# Mutating a nanobody against a halobacterial output domain-containing protein

The target is a halobacterial output domain-containing protein from unclassified Caldilineaceae.

Target sequence: MPVADGNRQAAARQVLAERLSVVPDSLEFVSEQAVQWSDTSLGCPEPDKAYATVIVPGYRITFQHDGSQYEVHTADETGEDATYPPVSCEGG

Starting nanobody, with each chain numbered sequentially: QVQLVESGGGLVQAEGSLRLSCLVSGDISSNYLLGWYRQAPGKQREFVARIYSFGLTFYADSVRGRFTISKDNSKKTLYLQMGSLQPEDTAVYYCRLTSPLAYWGQGTQVTVSS

Backbone model:
């Protein structure tokens, strides 16, 4: 059976790998922290984008690559009502 | 501004197949999540499948191996290929987009008779 943490980490790896132009397996998992995001930007707001001001349960996942650490912010990828795409940014 | 329109539902006999489509119109970001959900009479809406903008897919256990989610970026269309259909697959099927606001289609009825 698939496990919720594995699916969430897989989605996060793909988002970060695409941003860094690396293969997903080259990213080293460091940590995962539960977070209550204050809106649907998941802590990664972009200029000129609109977000819903609702609490989104999710995670901050940290990877390491080539001596640097990077965060991916996720929603709860196992919940059917609150699924939002993972995002990677410098943090809010 | 963003609209989702499902089509392809209908009546089909058990063990049959259907393909649902969801046409996405409007301006959406390059980072998105598209999915299918369904709601049978008297039940809560449940997750069926999702596909991320970067191509990764996930399925509910009840449909894994029978349903395939896919998308055609040039046609801005999400698909759900449903095979080996059973009466318990009878439901209204909804398309959902998150980018980062959530949008739902109006739903398309799928009825599987024995």
């Amino acid at each position: 059976m698939p496990v919720a943490d594995g699916n969430r980490q897989a989605a996060a790896r793909q988002v970060l790998a695409e941003r860094l132009s690396v293969v997903p397996d080259s990213l080293e998992f460091v940590s995962e922290q539960a977070v209550q995001w204050s809106d649907t930007s998941l802590g990664c707001p972009e200029p000129d984008k609109a977000y819903a001001t609702v609490i989104v349960p999710g995670y901050r996942i940290t990877f390491q690559h080539d001596g640097s650490q990077y965060e991916v912010h996720t929603a709860d990828e196992t919940g059917e009502d609150a699924t939002y795409p993972p995002v990677s940014c410098e943090g809010g | 501004q963003v609209q989702l329109v499902e089509s392809g539902g209908g009546l089909v006999q058990a063990e049959g197949s259907l393909r649902l489509s969801c046409l996405v119109s409007g301006d959406i970001s390059s980072n998105y999540l598209l999915g299918w959900y369904r709601q049978a009479p008297g039940k809560q809406r449940e997750f069926v499948a999702r596909i991320y903008s970067f191509g990764l897919t996930f399925y509910a256990d009840s449909v894994r191996g029978r349903f395939t989610i896919s998308k055609d970026n040039s046609k801005k269309t999400l698909y759900l290929q449903m095979g080996s259909l059973q009466p318990e697959d009878t439901a209204v099927y909804y398309c959902r987009l998150t980018s980062p606001l959530a949008y739902w289609g109006q739903g398309t009825q799928v009825t599987v008779s024995s």

All structures and binding outcomes described here are computed predictions, not measurements.

## 1. L33F/Y52I/L56R

The first candidate, L33F/Y52I/L56R, ranks far lower than the starting nanobody, which remains the parent sequence. In the parent, binder Leu33 lies against target Thr83, Tyr84 and Pro85, while binder Leu56 covers Ala10 and Ala11 on a target helix. Binder Tyr52 bridges these regions, touching target Ala11 and Pro86 and hydrogen bonding to Glu77.

The model cannot place the mutant reliably. Isoleucine lacks the hydroxyl, phenylalanine adds bulk, and arginine brings charge to a nonpolar patch, so any of them could contribute.

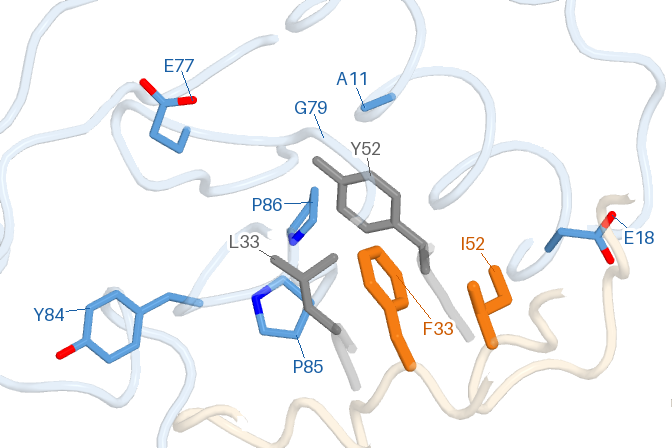
Binder mutations L33F and Y52I, with old side chains in gray, new ones in orange, and target residues including Ala11, Glu77 and Pro85 in blue. Each close-up shows one of several predicted models, with close polar atoms joined by dashes; the text counts only contacts that most of the models share.

## 2. R50L

R50L is predicted to impair binding severely and is dropped. Binder Arg50, in CDR2, forms a salt bridge with target Glu77, hydrogen bonds to that residue's backbone, and rests against target Thr83. Leucine can supply neither polar interaction, which plausibly explains why no dependable complex emerges.

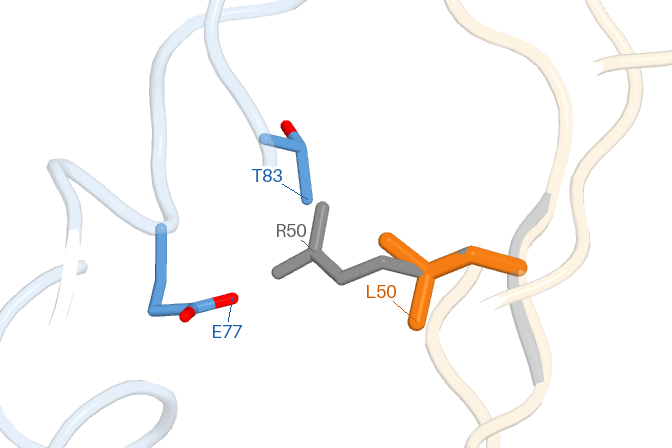
R50L overlaid on the parent's pose, beside target Glu77 and Thr83.

## 3. S29R/F54M/T98R

With S29R/F54M/T98R, predicted affinity decreases sharply, so the parent sequence stays. Binder Ser29 only grazes target Lys49, but binder Phe54 lies across Ala11, Gln14 and Val15 of the target helix. In CDR3, Thr98 hydrogen bonds to the backbone of target Thr83 and meets Tyr84 and Pro85. The mutant's placement is uncertain. Losing the flat ring may matter, as may fitting a long arginine into threonine's space.

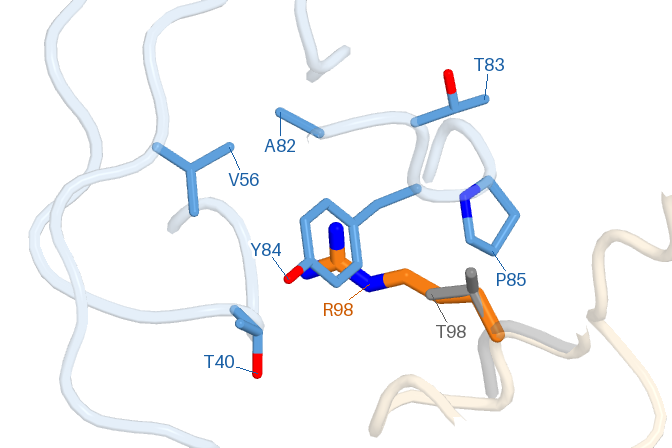
T98R superimposed on the parent's pose, near target Thr83, Tyr84 and Pro85.

## 4. Y32V/F58V/R96L

Y32V/F58V/R96L is predicted to improve binding and becomes the parent sequence. Binder position 32 loses a marginal contact with target Pro85, while Val58 reaches target Asn7 as phenylalanine did. In CDR3, Arg96 had hydrogen bonded to the backbone of target Asp81 and Thr83, whereas Leu96 makes a nonpolar contact with target Ala82.

The surroundings adjust too. Binder Tyr37 gains a hydrogen bond to the backbone of target Asp81, and binder Gln44 and Pro100 settle against target Glu80 and Thr40, respectively, although binder Thr98 loses touch with target Pro85. Leucine may suit the alanine's methyl group while Tyr37 takes over some of arginine's bonding, but no single mutation can be credited.

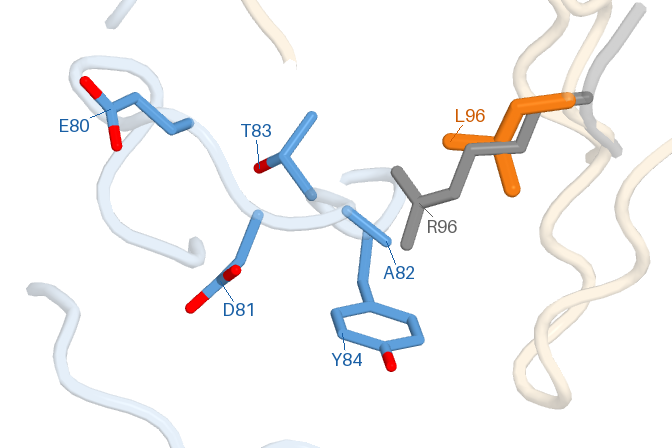
R96L beside the target stretch from Glu80 to Tyr84.

## 5. N31I/V58Y/L101G

N31I/V58Y/L101G underperforms badly in silico against the new parent and is discarded. Binder Asn31 touches target Pro85 and hydrogen bonds to the backbone of Pro86, a bond that isoleucine's side chain cannot make. Glycine removes the binder side chain that meets target Tyr51 and Ala52, and tyrosine adds bulk near target Asn7. These effects cannot be separated, and the model finds no convincing arrangement.

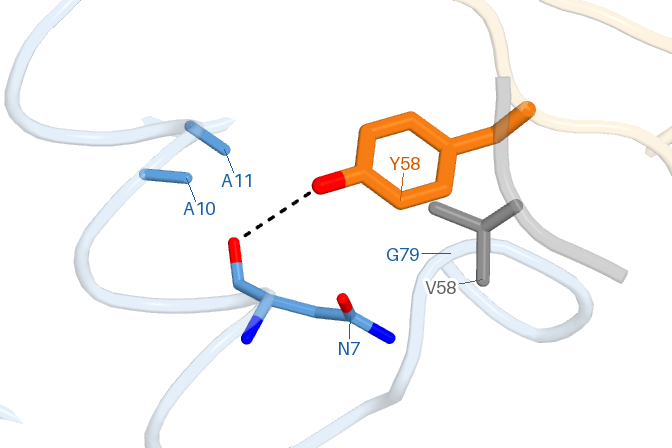
V58Y with target Asn7, Ala10, Ala11 and Gly79.

## 6. N31Q/P100S/A102G

By the model, N31Q/P100S/A102G is much less likely to bind, and the parent stands. Binder Pro100 contacts target Thr40 and Tyr51, also hydrogen bonding to Thr40 through its own backbone, while binder Ala102 just brushes target Ala82 and Tyr84. The candidate has no trustworthy docked structure. The longer glutamine may misalign the bond to target Pro86, or serine and glycine together may loosen CDR3 too much.

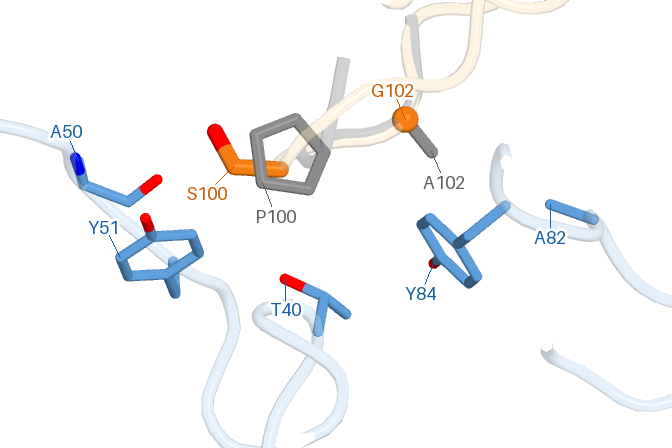
P100S and A102G mapped onto the parent's pose, near target Thr40, Tyr51, Ala82 and Tyr84.

## 7. N31A/V58F/T98W

Next comes N31A/V58F/T98W, which ranks far lower and is set aside. Its contacts cannot be assigned with confidence. V58F merely restores the binder's original residue beside target Asn7, so suspicion falls more on the others. Alanine deletes the amide that bonds to target Pro86, and tryptophan puts a large ring system where a small hydroxyl-bearing residue meets target Thr83.

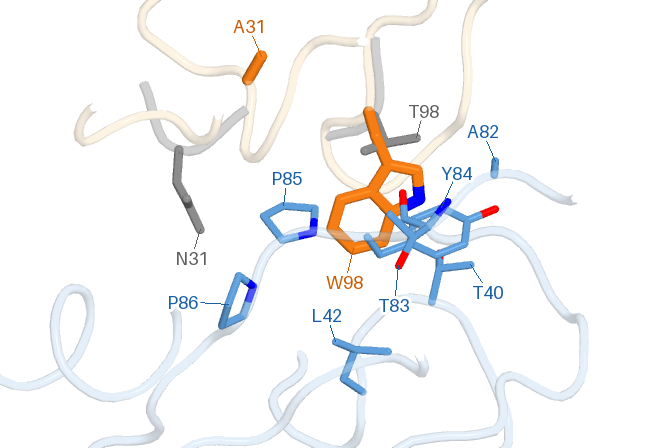
T98W and N31A on the parent's pose, with target residues including Thr83, Tyr84, Pro85 and Pro86.

## 8. N31A/F54L/P100R

Predicted affinity decreases steeply for N31A/F54L/P100R, leaving the parent unchanged. The amide facing target Pro86 is again removed, along with the binder ring that spans target Ala11, Gln14, Val15 and Glu18. Arginine also replaces the compact proline next to target Thr40 and Tyr51. The modelled complex is too uncertain to show which loss matters most.

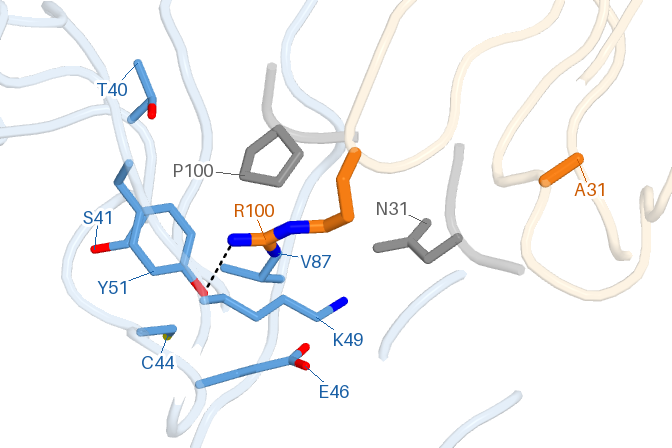
P100R and N31A, with target residues including Thr40, Glu46, Tyr51 and Val87.

## 9. A102V

A102V underperforms the parent sequence in silico and is not kept. Where binder Ala102 hardly reaches target Ala82 and Tyr84, valine sits against both. Elsewhere, binder Tyr37 gains contact with target Asp81, while binder Gln44 loses target Glu80. These shifts do not clearly explain the decline, and they show that fuller contact need not improve a prediction.

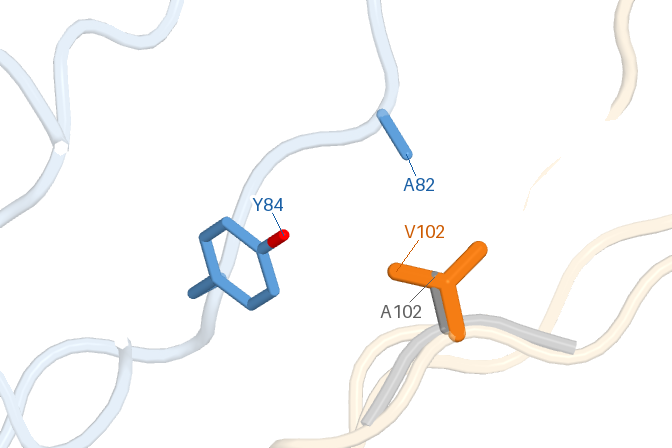
A102V next to target Ala82 and Tyr84.

## 10. L33A/R50Q/L56P

L33A/R50Q/L56P is predicted to impair binding greatly, so the parent is retained. Alanine shortens the binder side chain lying along target Thr83 to Pro85, and glutamine removes the positive charge beside target Glu77. Proline may distort CDR2 where it meets target Ala10 and Ala11. Each is a plausible reason why the model fails to settle on a binding mode.

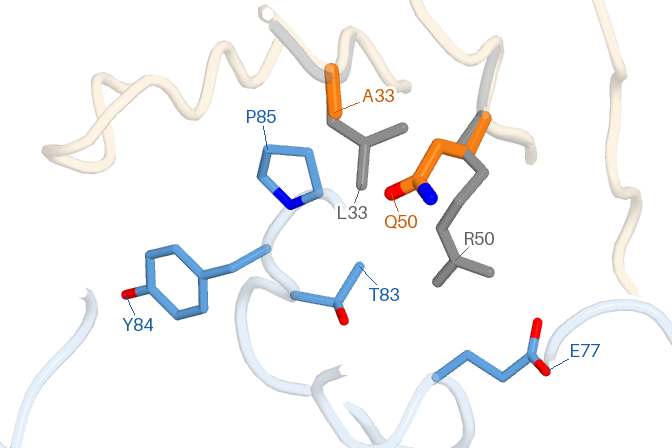
L33A and R50Q overlaid on the parent's pose, with target Glu77, Thr83, Tyr84 and Pro85.

## 11. L56F/T98R/P100Y

The model rates L56F/T98R/P100Y far less likely to bind, and it goes no further. Every mutation enlarges a binder residue already touching the target: Leu56 at target Ala10 and Ala11, Thr98 at target Thr83 and Tyr84, and Pro100 at target Thr40 and Tyr51. Crowding is a reasonable guess, though no reliable structure confirms it. T98R also appears in candidate 3, but neither candidate isolates it.

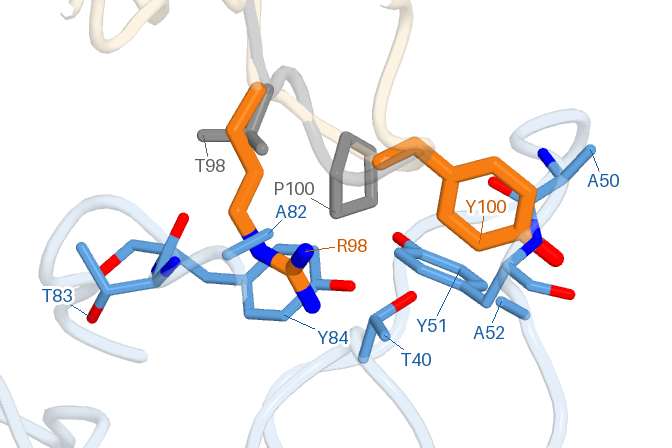
P100Y and T98R placed on the parent's pose, near target Thr40, Tyr51, Thr83 and Tyr84.

## 12. L33Y

L33Y ranks far below the parent sequence and is rejected. Binder Leu33 fits against target Thr83, Tyr84 and Pro85, and with tyrosine there the model loses any clear docking. The site probably lacks room for a rigid ring with a polar tip, which is also consistent with the result for candidate 1, containing L33F.

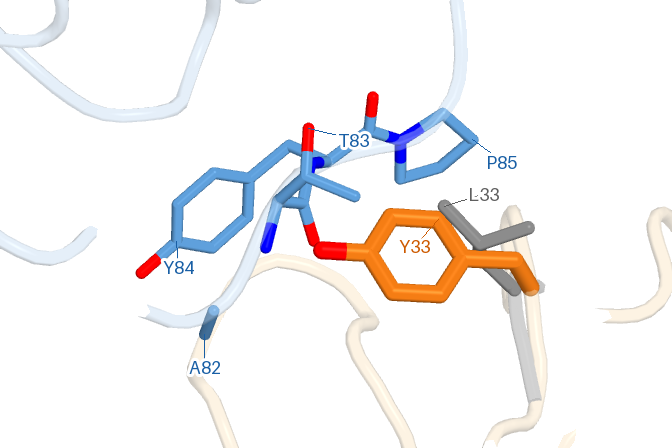
L33Y superimposed on the parent's pose, beside target Ala82 through Pro85.

## 13. R50L

R50L, now made in the current parent, again causes a large decrease in predicted affinity and is dropped. Here binder Arg50 touches target Glu77 and Thr83 and hydrogen bonds to the Glu77 backbone, without the earlier salt bridge. Leucine still leaves the complex unresolved, suggesting that arginine's reach and hydrogen bonding matter beyond simple charge pairing.

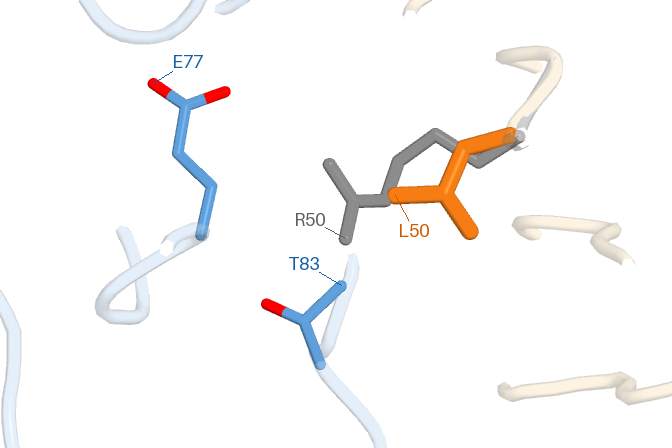
R50L on the current parent's pose, with target Glu77 and Thr83.

## 14. F54M/L96Q/A102P

In silico, F54M/L96Q/A102P underperforms by a wide margin, and the parent holds. Methionine replaces the binder's ring on the target helix, glutamine brings a polar group to target Ala82, and proline constrains the CDR3 backbone. No credible complex is predicted. As in candidates 3 and 8, losing binder Phe54 accompanies a large decline, though always alongside other mutations.

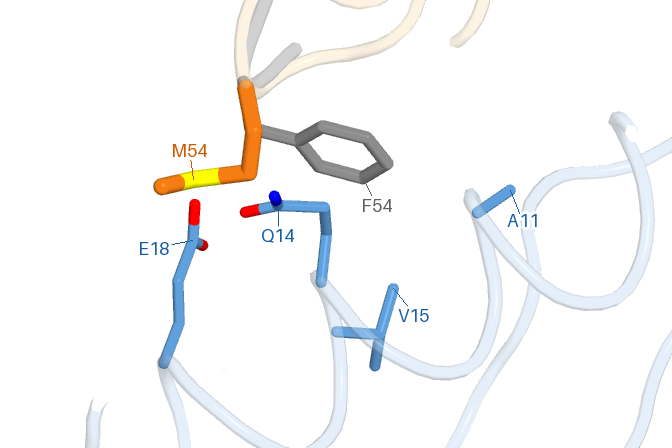
F54M mapped onto the parent's pose, against target Ala11, Gln14, Val15 and Glu18.

## 15. P100G

P100G ranks higher and is carried forward as the parent sequence. Binder Gly100 keeps the backbone hydrogen bond to target Thr40 but gives up proline's close fit against Thr40 and Tyr51. Binder Gln44 also loses contact with target Glu80.

The contacts alone do not account for the gain. One possibility is that glycine, which allows backbone angles closed to proline, lets CDR3 hold that hydrogen bond with less strain.

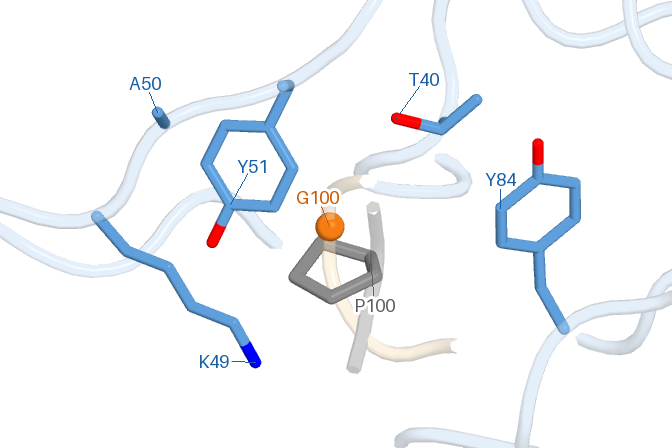
P100G with target Thr40, Lys49, Ala50, Tyr51 and Tyr84.

## 16. A102T

A102T is predicted to impair binding and is not adopted. Both alanine and threonine at this binder position only skim target Tyr84, so the contacts offer no explanation. Threonine, like the valine in candidate 9, branches close to the backbone, a shape that may suit this part of CDR3 poorly.

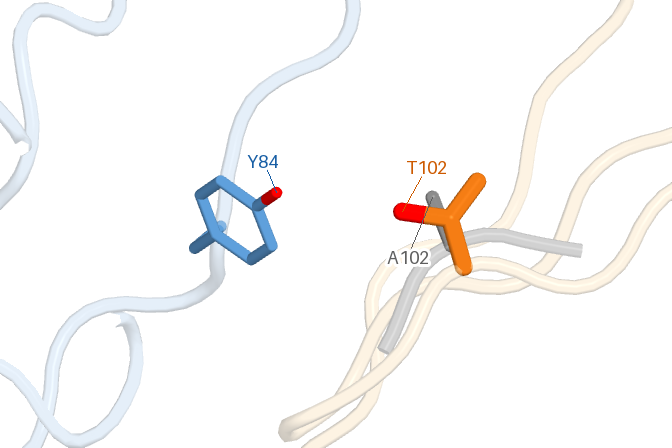
A102T beside target Tyr84.

## 17. L101M

With L101M, predicted affinity is essentially unchanged, and the parent keeps its leucine. Binder Met101 meets the same target residues, Ala50, Tyr51 and Ala52. This patch appears to accept either of these similarly sized hydrophobic side chains.

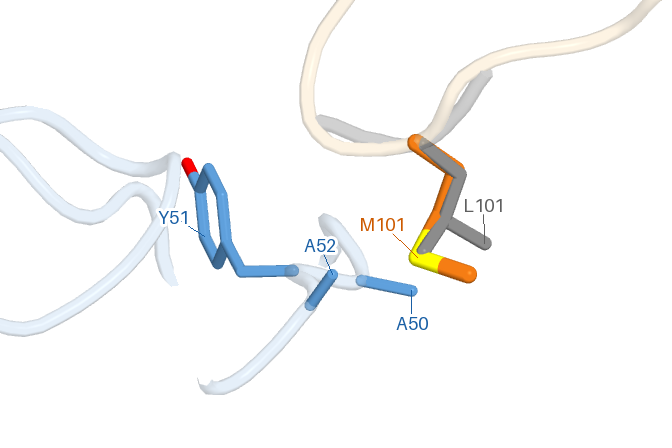
L101M against target Ala50, Tyr51 and Ala52.

## The final design and what the predictions favor

The best design is candidate 15, which carries Y32V/F58V/R96L/P100G. It ranks far higher than the starting nanobody, and the model is moderately confident of its interface.

Final sequence: QVQLVESGGGLVQAEGSLRLSCLVSGDISSNVLLGWYRQAPGKQREFVARIYSFGLTVYADSVRGRFTISKDNSKKTLYLQMGSLQPEDTAVYYCLLTSGLAYWGQGTQVTVSS

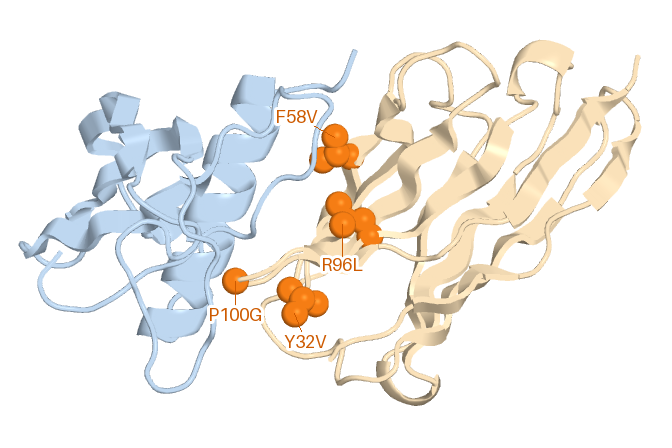
The whole final complex, with the target in pale blue, the binder in pale orange, and side chains that differ from the start as orange spheres.

The predictions favor a binder that holds the target loop from Glu77 to Pro86 through hydrogen bonds, mostly to its backbone. Binder Asn31, Tyr37, Arg50 and Thr98 bond to the main chain of target Pro86, Asp81, Glu77 and Thr83, respectively, and binder Tyr52 also bonds to Glu77. Among these polar groups, binder Leu33 and Leu96 provide medium-sized aliphatic surfaces. Single mutations give the clearest support to a long hydrogen bond donor at position 50 and to leucine over tyrosine at 33.

On the target helix, the favored design presents aromatic Tyr52 and Phe54 with aliphatic Leu56 and Val58, although the evidence for these comes only from combined mutations. Near target Thr40 and Ala50 to Ala52, the model prefers glycine to proline at binder position 100 and accepts leucine or methionine at 101.

The predictions argue against a nonpolar replacement for binder Arg50, an aromatic ring at 33, and branched residues in place of Ala102. More tentatively, they disfavor bulky side chains at binder position 98 and the loss of Asn31 or Phe54.